# Substitutions in an antibody against a Clostridioides phage protein

The target was a phage protein from Clostridioides, or possibly one domain of it. The binding site spanned a helical surface and the loop at the chain's end.

Target sequence: MNKIQKDKVDKYKNILKRLDNAEAYYNQLDDSKFKDIEKSSAYITLCNLIKEAGELYIELKEENIMVSRWN

Starting antibody Fv, heavy and light chains: VH: QVQLQESGPGLVKPSETLSLTCTVSGGSIREVRVYWTWIRQSPGKGLEWIGHINISGNTYYNPSLKSRLTISIDTSKTQFSLKLSSVTAADTAIYYCVRDDLKDNKIIWGQGTMVTVSS VL: DIQMTQSPSSLSASVGDRVTITCQASQDIRFEFNWYQQKPGKAPKLLIYDASNLQTGVPSRFSGSGSGTDFTFTISSLQPEDIATYFCQHDSLDESAFGGGTKVEIK

In silico complex, binder last:
Amino acid sequence: MNKIQKDKVDKYKNILKRLDNAEAYYNQLDDSKFKDIEKSSAYITLCNLIKEAGELYIELKEENIMVSRWN
Amino acid sequence: QVQLQESGPGLVKPSETLSLTCTVSGGSIREVRVYWTWIRQSPGKGLEWIGHINISGNTYYNPSLKSRLTISIDTSKTQFSLKLSSVTAADTAIYYCVRDDLKDNKIIWGQGTMVTVSS
Amino acid sequence: DIQMTQSPSSLSASVGDRVTITCQASQDIRFEFNWYQQKPGKAPKLLIYDASNLQTGVPSRFSGSGSGTDFTFTISSLQPEDIATYFCQHDSLDESAFGGGTKVEIK
């Protein structure tokens, strides 16, 4: 695995860590305090991270680089 | 406990659109690491993955169905749906909705609903 | 796209026998591979995930092994309640495919 590929794997692992942290924060929010929690910046952050993780997973898979699926 | 129930017409005429809804109860449809999945089963083709969607709107479809297929999610109704256009007898199958949780490898299947494509 | 070739299509064995089912992927799918059991009139039930991990509540007589392209499912001692059809599945973020199934019967 070359340096560019190692950097992609590190980026993917970083995204998964950020996703875990963002999900923990979101799950602690009191939904009753939001008019629409799906429009909160916390939820939008979660959705953006999961999308970015998915795109990078597919890119790495196409390069035959083994990474964990979301865990 | 999360439960899934498929609903929709059991009989669809050729060339029309097959439309199914999966109702999710006992849990949230907003979990970001879950893929809401459609799978069908027929005597001729066995089990066939149709496609799936996550809450952020990422969709992936079986290439053989992609040109006729739409999967969507409605968080206000706690539902996700399947539309398959221009159906033929080859689309006759039992259709399952499936909750595929990629974080904990937990998979929940609906009971399945029979759809027959016939005149 | 990835095709799964499952063998055999059916088998008949006695209670207590060791049963082996195989699946071959058309290309390297790493460990993105599951095994299911389906009884008549029921949805498939996940037995093995990520090639070798036993799902919670599944008896230890069931096992899976392999990686890459060649995968094996084993029932170490066949029981009467194991009469079912078994399916392999490749399951990735952007694609999934099932094997043709193996119908297991008791002699």

Residues are numbered sequentially along each chain. Every structure and outcome described here was computed, and none was measured.

## Trial 1: heavy R33S and light D94I

Heavy R33, in CDR-H1, formed salt bridges with target D20 and E23, lay against L19 and hydrogen-bonded to the W70 backbone. Light D94, in CDR-L3, touched target I58 and paired with K61. With serine and isoleucine in their places, the design ranked far worse and had no reliable pose. Removing both charges probably cost too much, though neither loss was isolated.

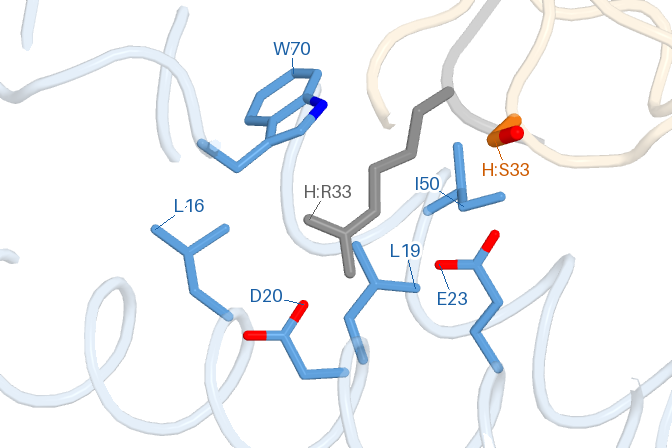
Heavy R33S near target L19, D20, E23 and W70, with the old side chain gray, the new one orange and the target blue. Here and below, any dashes link polar atoms that lie close in one sampled model; the text follows the consensus of the predictions, so the two can differ.

## Trial 2: light D91T

Light D91, in CDR-L3, held target R69 through a salt bridge and a backbone hydrogen bond. Threonine left computed binding about level and was not kept. It hydrogen-bonded to R69, while heavy D100 took over the salt bridge, perhaps offsetting the lost charge.

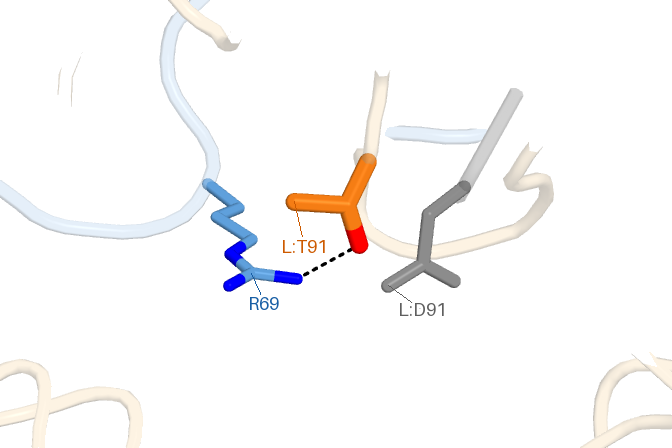
Light D91T beside target R69.

## Trial 3: light F31I

Light F31, in CDR-L1, rested against target M66. The isoleucine variant ranked about the same and was set aside. It made no lasting contact, suggesting that the ring contributed little in the starting design.

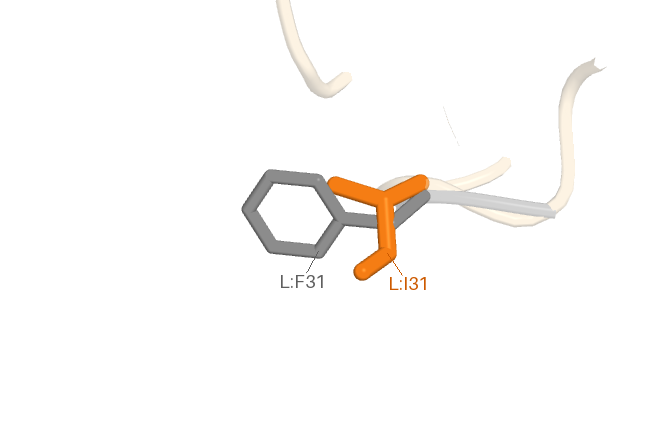
Light F31I, with the old binder laid onto the new pose and no target residue close enough to draw.

## Trial 4: light A51I and light D91T

Light A51, in CDR-L2, had no regular partner on the target, while light D91 paired with target R69. Together, the substitutions were predicted to stabilize the complex, and this became the best design so far. Light T91 only grazed R69, which heavy D100 and L102 now engaged. Since D91T alone had been neutral, light I51 probably helped, but it stayed off the target and the contacts do not show how.

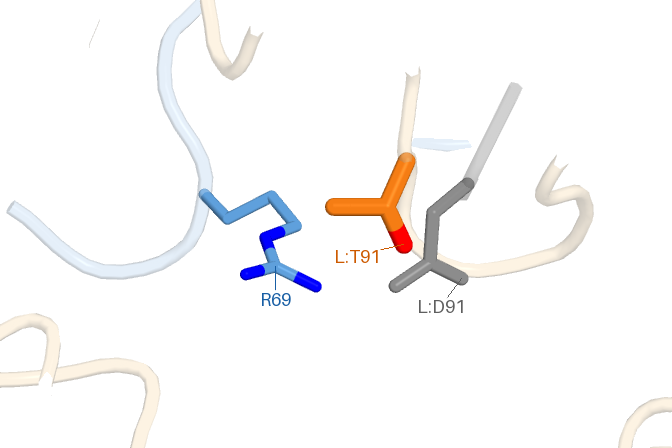
Light D91T next to target R69.

## Trial 5: heavy D100A

Heavy D100, in CDR-H3, now supplied a salt bridge to target R69. Computed binding went down with alanine. The bridge vanished, and light F31 lost touch with target V67 and S68, so the acid may have helped hold the whole target loop against the antibody.

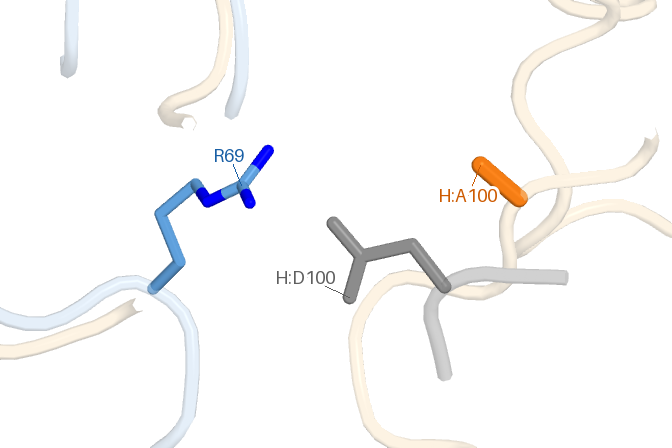
Heavy D100A near target R69.

## Trial 6: light F31S

In the best design so far, light F31 covered target M66, V67 and S68. Serine ranked worse, retaining only a faint contact with M66. Isoleucine had been tolerated earlier, so either hydrophobic bulk mattered here or the ring had become more useful as its contacts widened.

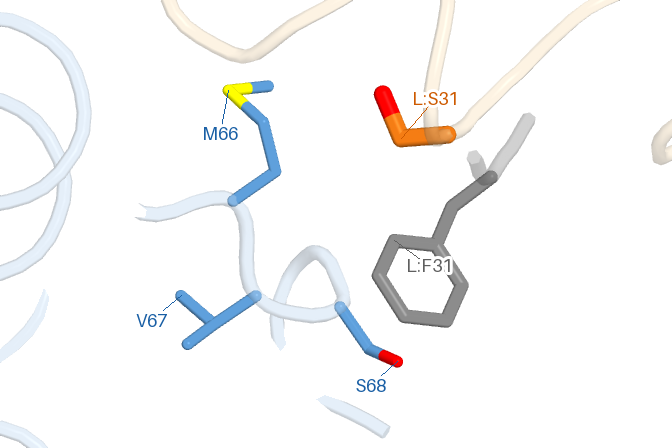
Light F31S beside target M66, V67 and S68.

## Trial 7: light I29L

Light I29, in CDR-L1, just brushed target M66. Leucine made no appreciable difference to the ranking and was not retained. The contact disappeared, but it had probably been too marginal to matter.

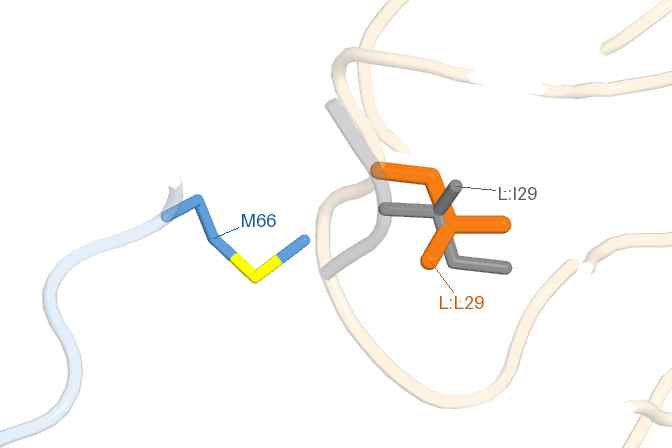
Light I29L near target M66.

## Trial 8: heavy S56L and light S96P

Heavy S56, in CDR-H2, sat against target C47, while light S96, in CDR-L3, had no persistent contact. The pair ranked level with the best design so far and was dropped. The proline stayed off the target. The leucine reached target Y43, L46, C47 and I50, but heavy R30 and V32 lost Y43, so gains and losses may have cancelled.

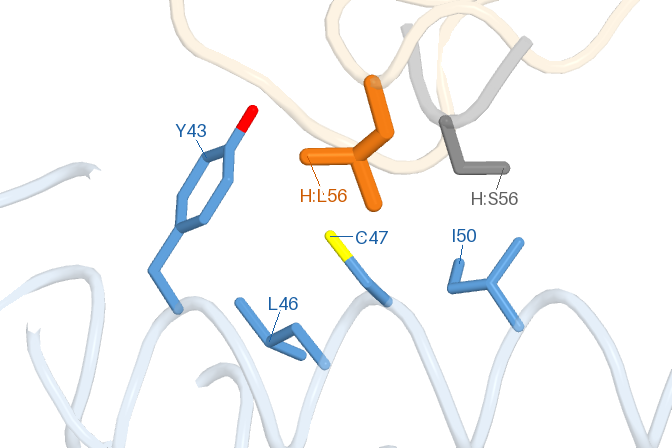
Heavy S56L among target Y43, L46, C47 and I50.

## Trial 9: heavy Y60L

Heavy Y60, in CDR-H2, leaned on target I58. Leucine was predicted to destabilize the complex severely. It no longer held the contact, suggesting that a hydrophobic side chain was not enough without tyrosine's reach or flat ring.

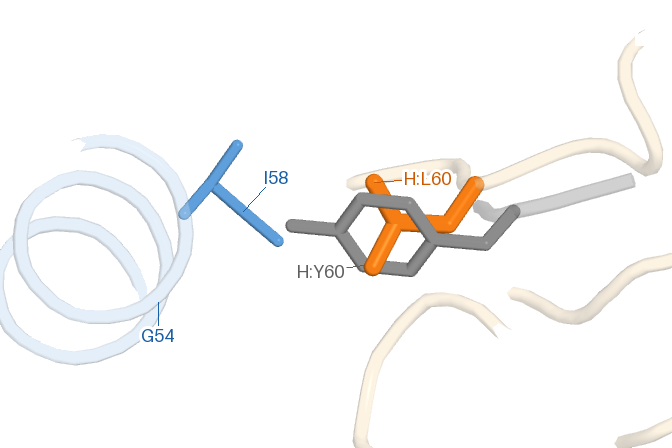
Heavy Y60L near target G54 and I58.

## Trial 10: heavy Y60N

The same tyrosine, resting on target I58, was next changed to asparagine. This design ranked far worse. The small polar side chain also lost I58, consistent with a need for a large aromatic residue.

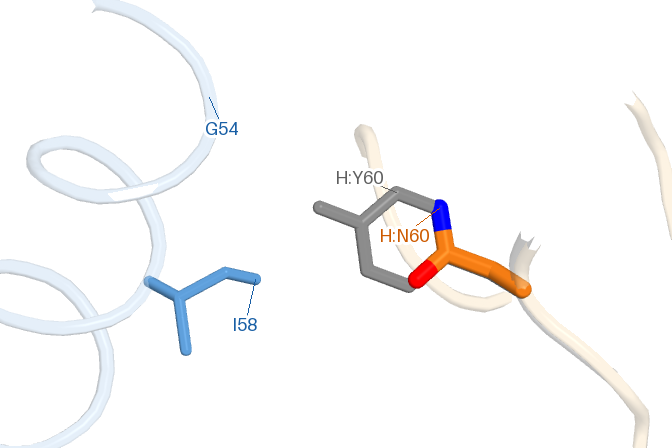
Heavy Y60N near target G54 and I58.

## Trial 11: heavy I55A

Heavy I55, in CDR-H2, by now made only glancing contact with target Y43. With alanine, computed binding went up, and the variant became the best design so far, carrying light A51I and D91T with it. Alanine grazed Y43 too, so the contacts do not explain the gain.

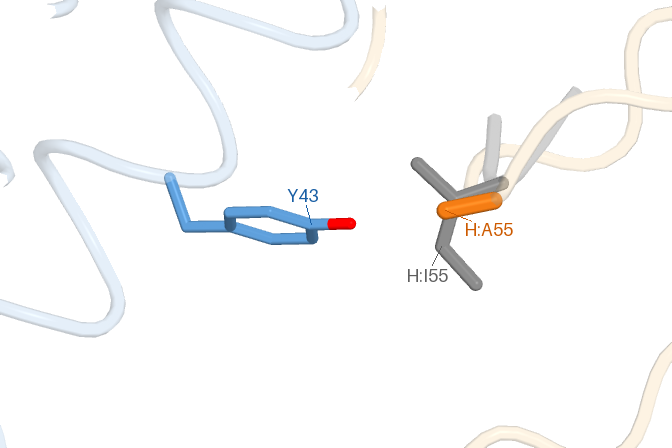
Heavy I55A beside target Y43.

## Trial 12: heavy S56L

Heavy S56, still against target C47, was changed to leucine alone, now next to heavy A55. The design ranked worse. Leucine touched target Y43, C47 and I50, while heavy R30 and V32 again lost Y43, including a backbone hydrogen bond from R30. The extra bulk apparently displaced useful neighbors. Trial 8's milder result could reflect its light P96 or heavy I55.

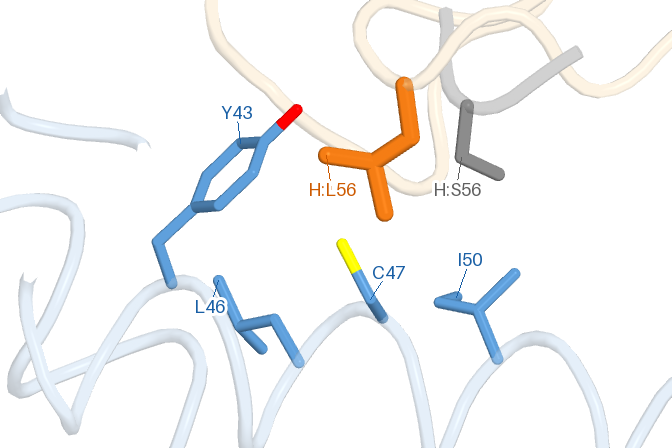
Heavy S56L among target Y43, L46, C47 and I50.

## Trial 13: heavy S56L and light I29L

Heavy S56 contacted target C47, and light I29 skimmed target M66. Leucine at both positions was predicted to destabilize the complex. Heavy L56 repeated its trade of contacts around target Y43, and light L29 drifted off M66. Given trial 12, the heavy substitution was the likelier cause.

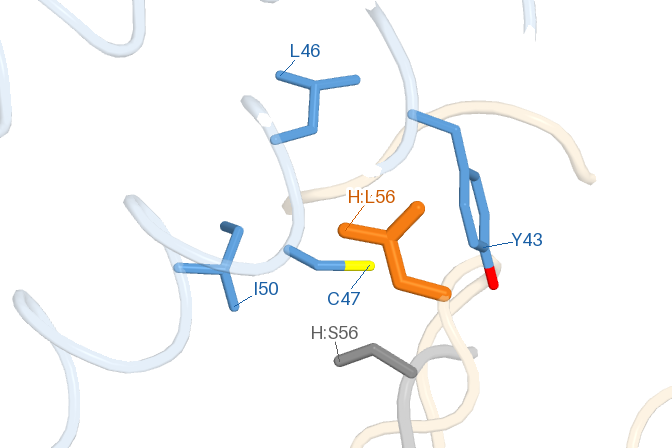
Heavy S56L with target Y43, L46, C47 and I50.

## Trial 14: heavy D100Q and light S92H

Heavy D100 paired with target R69. Light S92, in CDR-L3, lay against target Y57 and hydrogen-bonded to K61. Computed binding fell sharply with the two substitutions, and no dependable pose emerged. Glutamine lacked the charge for a salt bridge and histidine may have crowded its site, but their effects could not be separated.

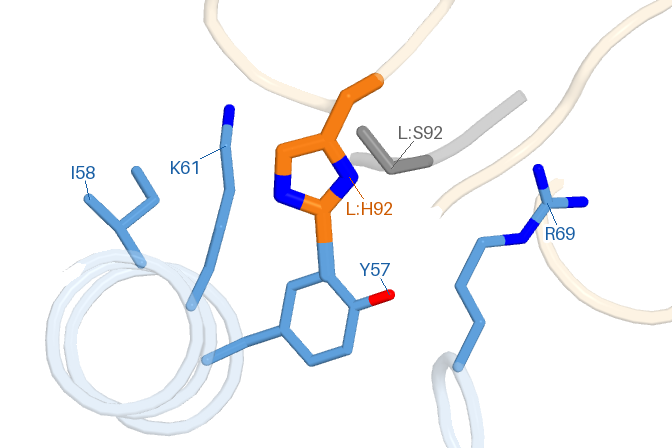
Light S92H near target Y57, I58, K61 and R69.

## Trial 15: heavy R33D and light D28Y

Heavy R33 bridged target D20 and E23 and contacted L19 and W70, whereas light D28, in CDR-L1, scarcely reached target M66. The variant ranked far worse, and its pose was uncertain. An aspartate facing two target acids would plausibly be repelled, although the tyrosine may also have contributed.

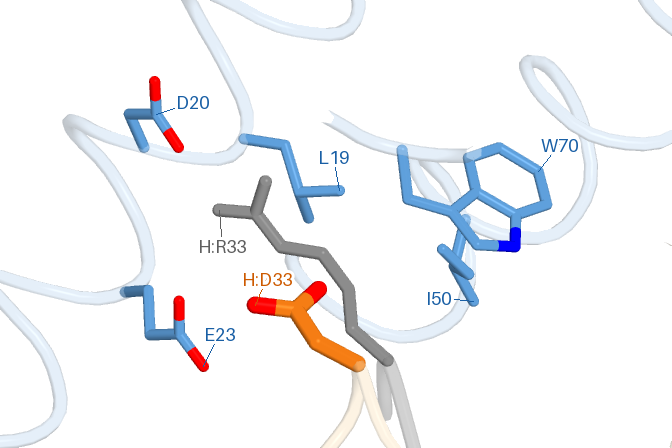
Heavy R33D, laid onto the earlier design's pose, near target L19, D20, E23, I50 and W70.

## Trial 16: light I29L

Light I29, at the edge of target M66, was changed alone again, this time with heavy A55 present. Computed binding held steady, and the substitution was not kept. Leucine grazed M66 much as isoleucine had, suggesting that either shape suited this peripheral spot.

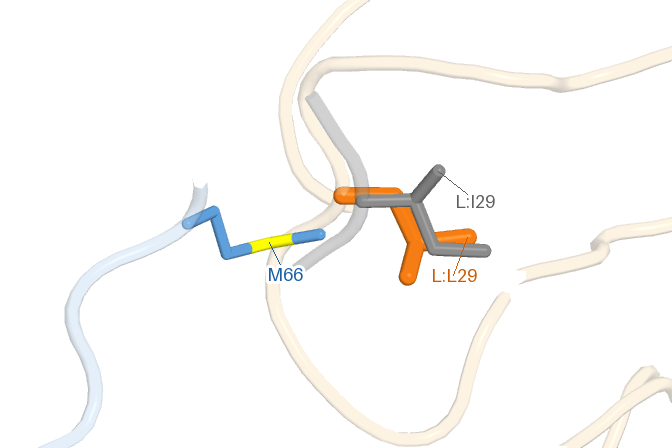
Light I29L beside target M66.

## Trial 17: heavy R30S and heavy S56T

Heavy R30, in CDR-H1, lay along target Y43 and made a backbone hydrogen bond to it, while heavy S56 touched target C47. The double substitution ranked worse. Heavy T56 contacted both Y43 and C47, but heavy S30 hardly met Y43. Losing the arginine's hold may have mattered, though neither substitution was tested alone.

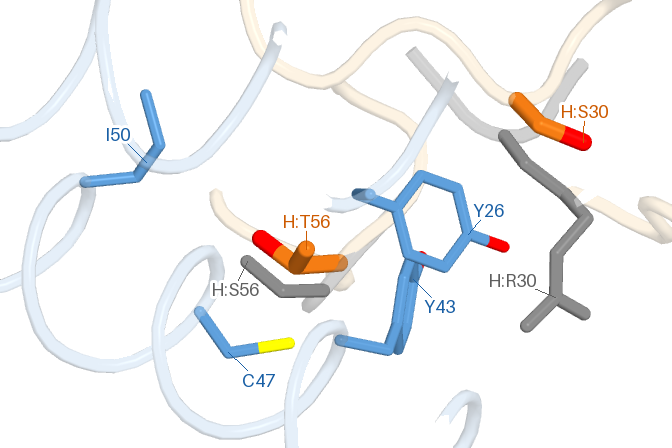
Heavy S56T and R30S near target Y26, Y43, C47 and I50.

## Trial 18: heavy Y60P and light D28P

Heavy Y60 lay against target I58, and light D28 brushed target M66. Two prolines were predicted to destabilize the complex greatly. Light P28 still grazed M66, but heavy P60 lost I58, and light S92 lost its hydrogen bond to target K61. Trials 9 and 10 suggested that removing the tyrosine could account for the drop.

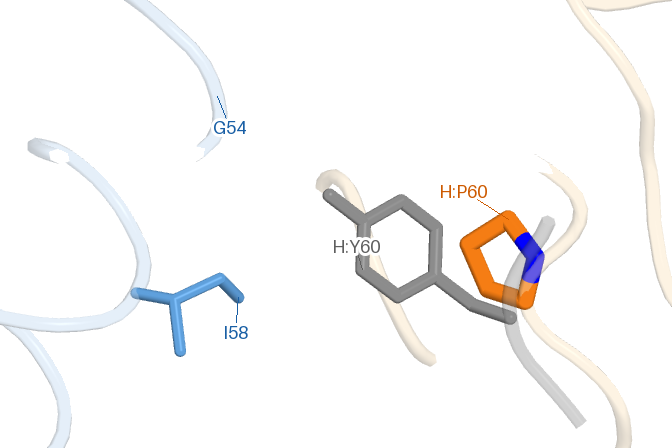
Heavy Y60P near target G54 and I58.

## The resulting design

The best design overall came from trial 11 and carried heavy I55A, light A51I and light D91T. It ranked far better than the start, with moderate confidence in its predicted interface.

Final sequences: VH: QVQLQESGPGLVKPSETLSLTCTVSGGSIREVRVYWTWIRQSPGKGLEWIGHINASGNTYYNPSLKSRLTISIDTSKTQFSLKLSSVTAADTAIYYCVRDDLKDNKIIWGQGTMVTVSS VL: DIQMTQSPSSLSASVGDRVTITCQASQDIRFEFNWYQQKPGKAPKLLIYDISNLQTGVPSRFSGSGSGTDFTFTISSLQPEDIATYFCQHTSLDESAFGGGTKVEIK

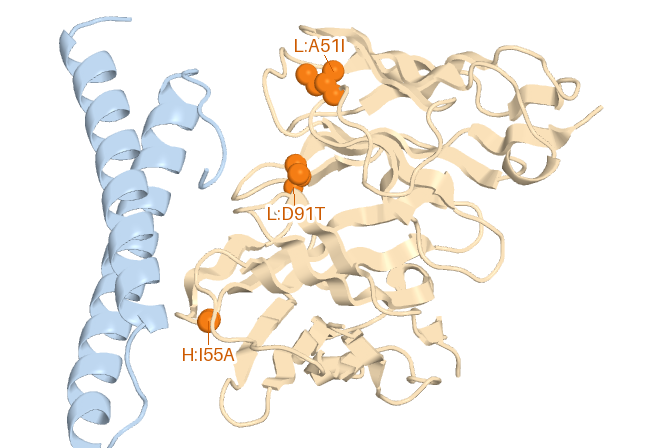
The final complex, with the target pale blue, the binder pale orange and the side chains that differ from the start as orange spheres.

## What this target wants from a binder

The predictions favored complementary charges at three places. Heavy R33 and K103 met the target's acidic D20 and E23 patch, heavy D100 and light E32 paired with target R69, and light D94 and E95 paired with target K61. Of these, only heavy D100 was changed alone, but both variants lacking heavy R33 fared very badly.

Hydrophobic contacts filled in the rest. The clearest preference was for tyrosine at heavy 60, against target I58. Light 31 favored a bulky hydrophobic residue by the target's M66 loop, while heavy L102 and light L93 met target W70. Around target Y43 and C47, the predictions favored small residues at heavy 55 and 56, with heavy R30 and V32 in place. Light I51 with T91 was also favored, for reasons the contacts left unclear.

The predictions argued against stripping the paired charges, replacing heavy Y60 with a smaller residue, shrinking light 31 to serine, or adding bulk at heavy 56, where touching more of the target never improved the ranking.